Researcher: What surface does the nanobody cover on this target, a response regulator transcription factor from Cyanophyceae?

The target sequence is: MNDIQTILVESEEKTRIALRVALRSQPGIEVASEATNGTTGLVLLESIDVDVAIVDAHLPDMSIREFIQQMHDLQIEATVKPSRLLILLDPNEPAIIVQTLAMHVEGYCLKNASVEQMAAAIRQIDAGNSYIDLGIAKHLLSV

The starting binder is: QVQLQESGGGLVQPGGSLRLSCAASGTDFKILGGGWYRQAPGKERELVASIGRFGLKSYAESVEGRFTISRDNVKNTLYLQMNSLKPEDTAMYYCRDYETQSWGQGTQVTVSS

Backbone model:
């Protein structure tokens, strides 16, 4: 009952499987469903009460900006519980970070973060805090 | 207790069509958001098509343009219309209700080559 309900939106099969297994090993975190693209992620957000949506910044069918905007539109029009967002970043794609700076995003984590770091991010975001990986924070401060 | 029952599977030639149905029973529960998944032997269950509470639809790339998901709220039934079937579509097909996260028992679709 007290598990943090999440969905995982990740197009890369090996990454998606690895993240599912890793996150389900963590006490108090549930991966309720998964999506391989942004549109399916939005279908799940329409249909499931999600505490934290874990979304790869690289989506095959839309930009991460489009995804965030549509997620926020669901929350505004909603009969749907507001979900909080953890964006997973490829460390080799720093420009994507900039695309999201003007948008309300609760947290950022590298895709190669340890399961412990990712679980910590999820728990902080669920508690109402923002989270940003130290490596990502250093990059943002140098801009 | 929600029970999901799939039907409509079977044997079909390549290029043929099938319509899968998923009905909820046992209570007054309504399927508002749900999806169709499939599993071939030795592979993970994969999403084929989904429909959200407010009607947003999504499809796997491999079936887009050939499959159509729909929902009939009067019959409380989720459908998957499968056209232009290929041998690669052979799998056990399962429906899922997103609110309850319940699964059906599956219906076999076999596309002979």
């Amino acid at each position: 009952m007290n598990d943090i309900q999440t969905i995982l939106v990740e197009s890369e099969e090996k990454t998606r499987i690895a993240l599912r297994v890793a996150l389900r090993s963590q006490p108090g975190i549930e991966v309720a469903s998964e999506a391989t693209n942004g549109t399916t992620g939005l279908v799940l957000l329409e249909s499931i009460d999600v505490d934290v949506a874990i979304v790869d910044a690289h989506l095959p069918d839309m930009s991460i900006r489009e995804f965030i905007q549509q997620m926020h539109d669901l929350q505004i029009e909603a009969t749907v519980k507001p979900s909080r967002l953890l964006i997973l970043l490829d460390p080799n794609e720093p420009a994507i970070i900039v695309q999201t700076l003007a948008m309300h995003v609760e947290g950022y984590c590298l895709k190669n973060a340890s399961v412990e770091q990712m679980a910590a991010a999820i728990r902080q975001i669920d508690a109402g805090n923002s989270y940003i990986d130290l490596g990502i924070a250093k990059h943002l401060l140098s801009v | 207790q929600v029970q999901l029952q799939e039907s409509g599977g079977g044997l079909v030639q390549p290029g043929g069509s099938l319509r899968l149905s998923c009905a909820a029973s046992g209570t007054d529960f309504k399927i508002l958001g749900g999806g169709w998944y499939r599993q071939a032997p030795g592979k993970e269950r994969e999403l084929v098509a989904s429909i959200g509470r407010f009607g947003l639809k999504s499809y796997a790339e491999s079936v887009e343009g050939r499959f159509t998901i729909s929902r009939d709220n009067v019959k409380n039934t989720l459908y998957l219309q499968m056209n232009s079937l290929k041998p690669e579509d052979t799998a056990m097909y399962y429906c899922r209700d997103y609110e309850t996260q319940s699964w059906g028992q599956g219906t076999q679709v076999t596309v002979s080559s």

Modeller: Mostly the helix carrying target T39, T40, L42, V43, L44, E46 and S47, with nearby strand and loop residues. The binder's CDR2 lies along it, while CDR3 reaches target A32, S33 and I48. In the framework, binder L47 rests on target T40, and binder E44 meets target I17 and forms a salt bridge with R20. Numbering is sequential along each chain, not by an antibody scheme. All structures and binding changes here come from computation, not measurement.

Researcher: Each step alters the best design so far, the parent. Take I51->R/L56->I/S58->E. Binder I51 grazes target V43 and S47, L56 lies against T39, L42 and V43, and S58 touches T39 and hydrogen-bonds to T40. Does predicted binding drop?

Modeller: Yes, sharply, and no reliable pose emerges. New charges beside a partly nonpolar helix face may be costly, but no single substitution can be blamed. The parent stays.

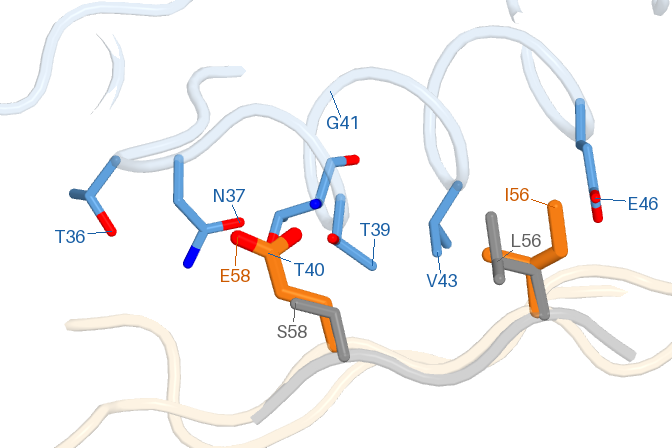
L56->I and S58->E overlaid on the parent's pose near target T39, T40 and V43, with old side chains gray, new ones orange and target residues blue. Each close-up shows one of several predicted models, with close polar atoms joined by dashes; only those that persist from model to model count as bonds in the text.

Researcher: In I51->A/K57->I/Q101->F, binder I51 and K57 only skim the helix, and Q101 rests on target A32. Is binding worse or better?

Modeller: Worse, the prediction says, so it is set aside. A51 and I57 remain peripheral, and F101 adds target I48. These contacts don't explain the loss.

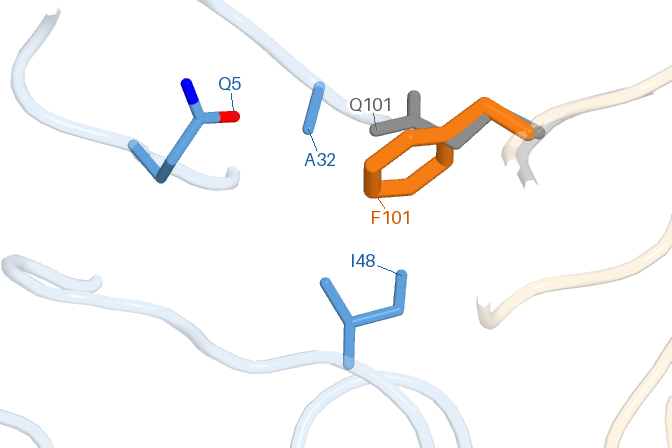
Q101->F with target Q5, A32 and I48.

Researcher: Binder G55 brushes target E46, L56 covers T39, L42 and V43, and K57 brushes T39 and V43. True or false: G55->D/L56->P/K57->I would cost binding.

Modeller: True, a large loss is predicted, with no dependable pose. Aspartate might repel target E46 and proline might distort the loop, though their effects aren't separated. The parent is unchanged.

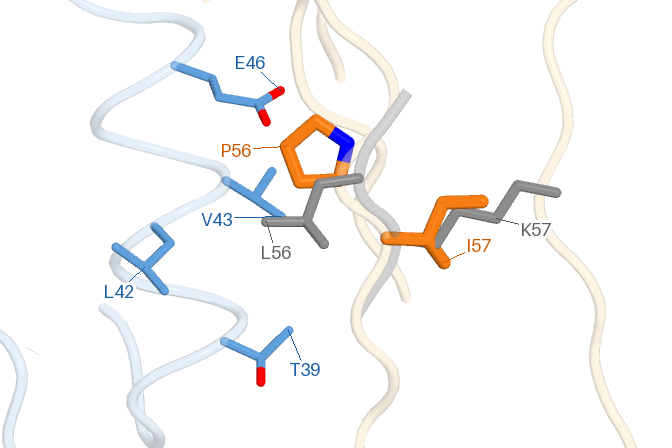
L56->P and K57->I overlaid on the parent's pose near target T39, L42, V43 and E46.

Researcher: Judge L56->R alone, replacing that leucine on target T39, L42 and V43. Does binding drop?

Modeller: No, it is predicted to climb. Binder R56 keeps those contacts, adding a salt bridge to target E46 and a hydrogen bond to Q70. Its long stem probably stands in for leucine while its charged tip reaches polar partners. This becomes the parent.

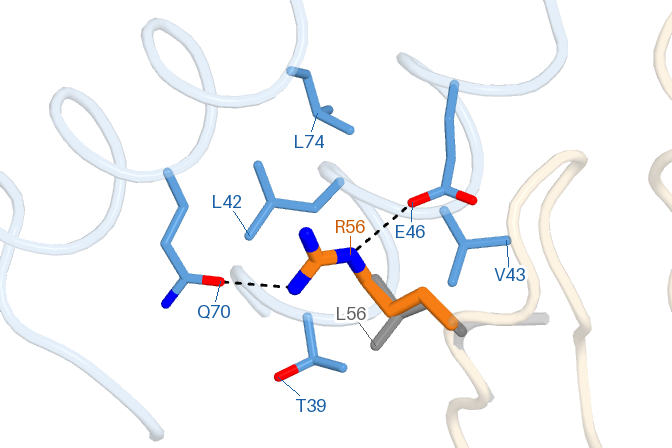
L56->R with target T39, L42, V43, E46 and Q70.

Researcher: What about K57->L/S58->A/Q101->L? Binder K57 is peripheral, S58 touches target T39 and hydrogen-bonds to T40, and Q101 sits on A32. Worse or better?

Modeller: Better, by prediction, and all three are carried forward. Binder L57 stays peripheral, A58 touches both threonines without the hydrogen bond, and L101 spans target A32 and I48. Binder R56 also gains a backbone hydrogen bond to E46. Leucine plausibly suits the nonpolar A32 and I48 patch, but the credit belongs to the group.

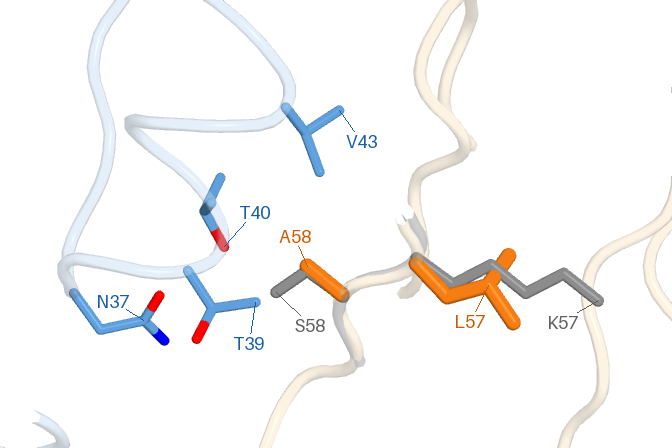
S58->A and K57->L with target N37, T39, T40 and V43.

Researcher: Binder L101 now lies on target A32 and I48. True or false: L101->Y would cost binding.

Modeller: True, modelled binding falls, and leucine stays. Tyrosine touches the same residues, so the contacts give no explanation. A rigid ring may fit less well, which would agree with the earlier variant containing F101.

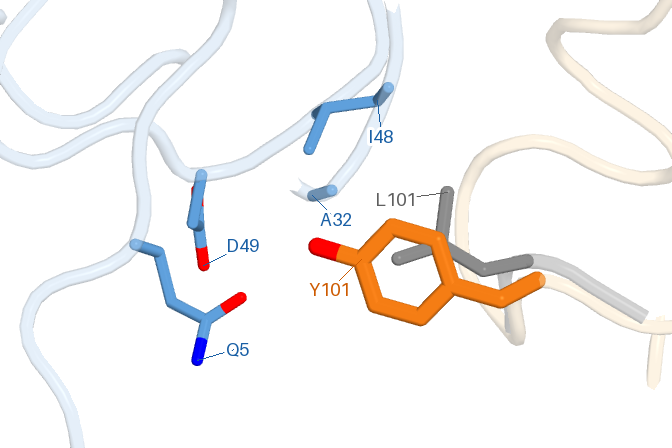
L101->Y with target Q5, A32, I48 and D49.

Researcher: Judge Y98->F, where the binder's tyrosine nestles against target L44, S47 and I48. Does binding drop?

Modeller: No, it holds steady in the prediction. Phenylalanine keeps the same partners, suggesting the hydroxyl adds little. Without a gain, the parent retains Y98.

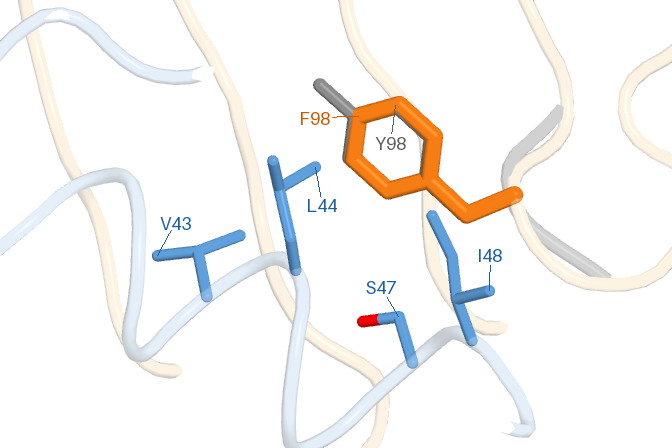
Y98->F with target V43, L44, S47 and I48.

Researcher: Binder R56 leans on target L42 and V43 and bonds with E46 and Q70. Does R56->Q make binding worse or better?

Modeller: Much worse, as computed. Glutamine keeps only V43, and a new contact between binder R53 and target V80 doesn't compensate. It seems to offer neither arginine's reach and charge nor leucine's nonpolar surface. Arginine stays.

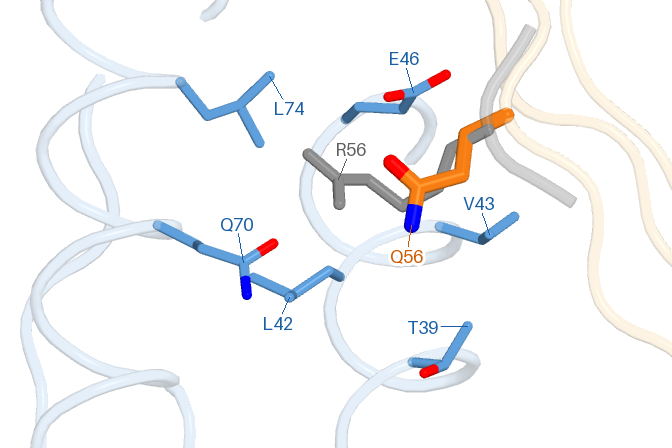
R56->Q with target L42, V43, E46 and Q70.

Researcher: Binder R53 touches target E46 and makes backbone hydrogen bonds to E46 and S47. True or false: R53->N would cost binding.

Modeller: False; predicted binding is retained, and the parent stands. Asparagine preserves those bonds, adds a hydrogen bond to the E46 backbone and rests against S47. This position apparently works largely through its main chain and needs no positive charge.

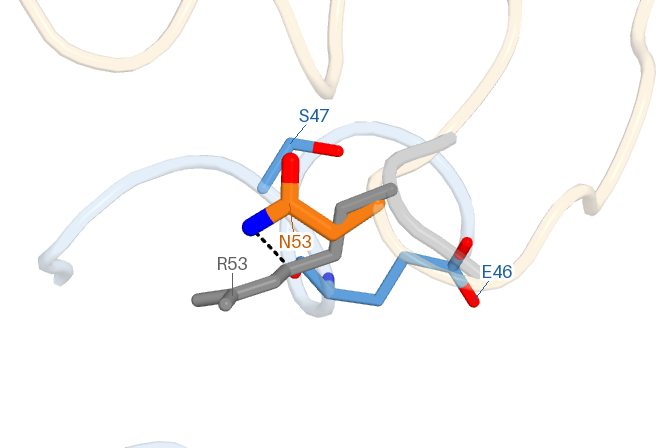
R53->N with target E46 and S47.

Researcher: Judge Y98->E, at the binder's ring on target L44, S47 and I48. Does binding drop?

Modeller: Yes, steeply in the prediction, so Y98 remains. Glutamate loses target L44. Binder R56 and A58 pick up contacts with E46 and V43 respectively, but G55 and R56 lose their backbone hydrogen bonds to E46. Since phenylalanine is tolerated, this patch likely prefers a nonpolar ring to a charge.

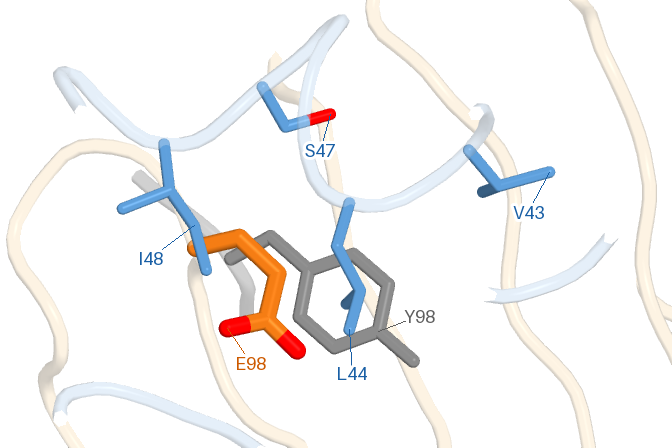
Y98->E with target V43, L44, S47 and I48.

Researcher: Consider G52->S/F54->K/L57->F. Binder G52 and L57 skim the helix, while F54 covers target E46, A78 and V80 and has a backbone hydrogen bond to E46. Worse or better?

Modeller: Far worse, by prediction, and it is discarded. Binder S52 presses on target V43 and hydrogen-bonds to E46, K54 loses A78 and V80, and F57 stays peripheral. Backbone bonds from binder positions 53, 54 and 55 disappear. Crowding at 52 or the missing ring at 54 could be unseating the loop.

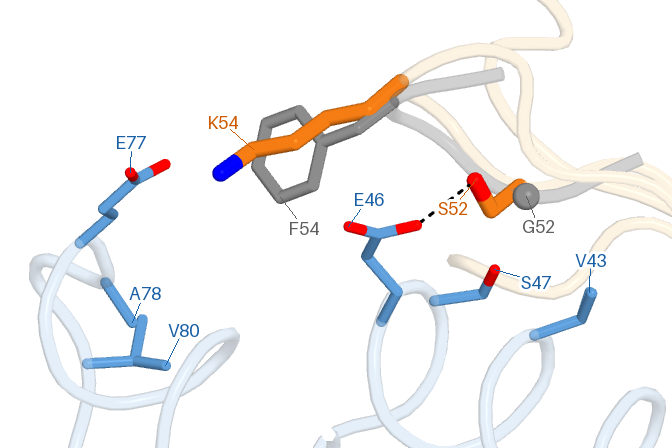
F54->K and G52->S with target V43, E46, S47, A78 and V80.

Researcher: Binder R53 holds target E46 and S47, R56 engages L42, V43, E46 and Q70, and Y98 covers L44, S47 and I48. True or false: R53->L/R56->M/Y98->E would cost binding.

Modeller: True, the predicted loss is large, with no trustworthy pose, and the parent stays. Y98->E is damaging alone, and methionine cannot form the salt bridge. Little can be concluded about leucine at 53.

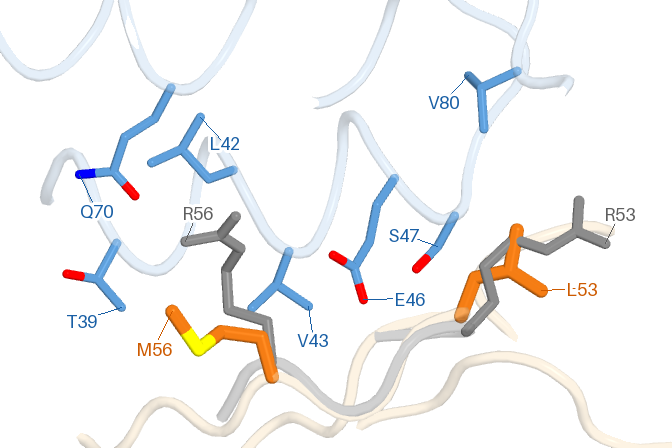
R56->M and R53->L overlaid on the parent's pose near target L42, V43, E46, S47 and Q70.

Researcher: Judge S50->L, where the binder's serine just grazes target T40 and V43. Does binding drop?

Modeller: Yes, it is expected to drop, so serine stays. Leucine meets target V43 and L44, but binder E44 loses target I17 and binder A58 loses T39. The extra bulk may prop the surfaces apart.

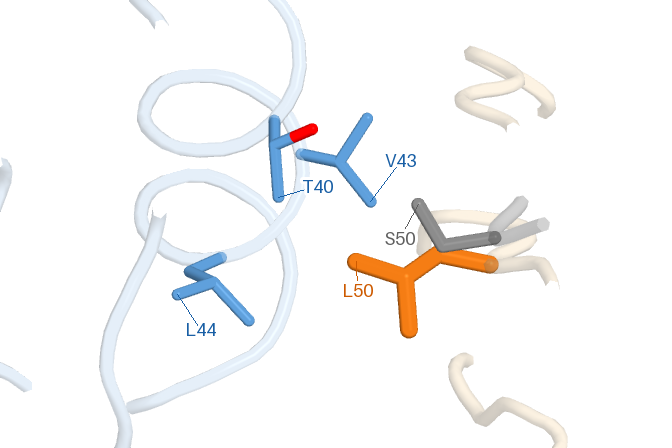
S50->L with target T40, V43 and L44.

Researcher: Binder R96 hydrogen-bonds to target S33 and the backbone of A32. Is binding worse or better with R96->N?

Modeller: Most likely neither, going by the prediction. Asparagine makes no lasting target contact, so those bonds appear to contribute little, perhaps because water can replace them. The parent keeps R96.

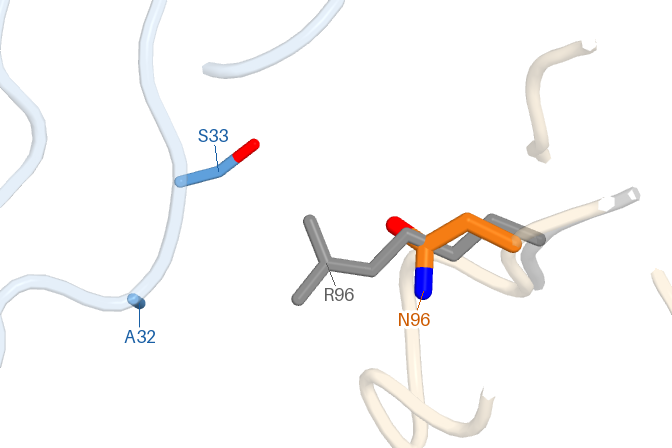
R96->N with target A32 and S33.

Researcher: Binder F54 covers target A78 and V80, R56 engages L42, V43, E46 and Q70, and both, like G55, make backbone hydrogen bonds to E46. True or false: F54->I/G55->H/R56->L would cost binding.

Modeller: True, computed binding declines, and the variant is dropped. The backbone bonds survive, including at binder H55, but I54 loses target A78 and V80. Binder L56 touches L42, V43, E46 and L74, giving up the salt bridge and the Q70 bond. That fits the earlier preference for arginine, though the other substitutions may contribute.

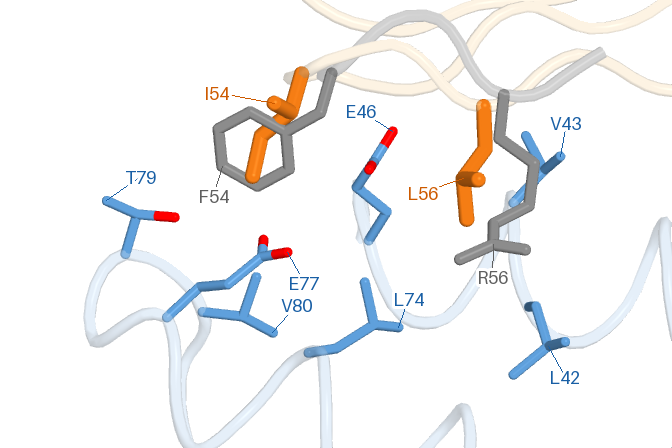
R56->L and F54->I with target L42, V43, E46, L74 and V80.

Researcher: Which design is best overall?

Modeller: The one carrying L56->R/K57->L/S58->A/Q101->L. It is predicted to bind far better than the start, with a confidently modelled interface.

Its sequence is: QVQLQESGGGLVQPGGSLRLSCAASGTDFKILGGGWYRQAPGKERELVASIGRFGRLAYAESVEGRFTISRDNVKNTLYLQMNSLKPEDTAMYYCRDYETLSWGQGTQVTVSS

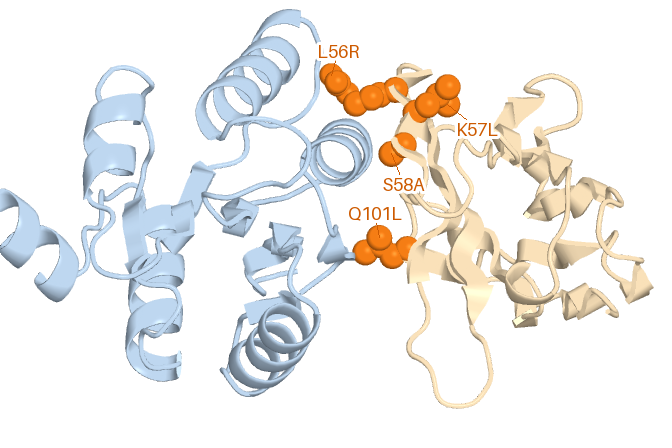
The whole final complex, target pale blue and binder pale orange, with side chains that differ from the start as orange spheres.

Researcher: What does this target want from a binder?

Modeller: The predictions favor a CDR2 whose backbone, from binder 53 to 56, hydrogen-bonds to target E46, with arginine at 56 lying across L42 and V43 to reach E46 and Q70. They favor an aromatic ring at binder 98 against target L44 and I48, and leucine over tyrosine at 101. Phenylalanine at 54, glycine at 52, leucine at 57 and alanine at 58 belong to the best design, but their support comes only from combined substitutions. Binder 53 and 96 each tolerate asparagine, while the framework contacts from E44 and L47 are untested. The predictions argue against bulk at binder 50, glutamine at 56, negative charge at 98, and changes that pull the CDR2 backbone off the helix.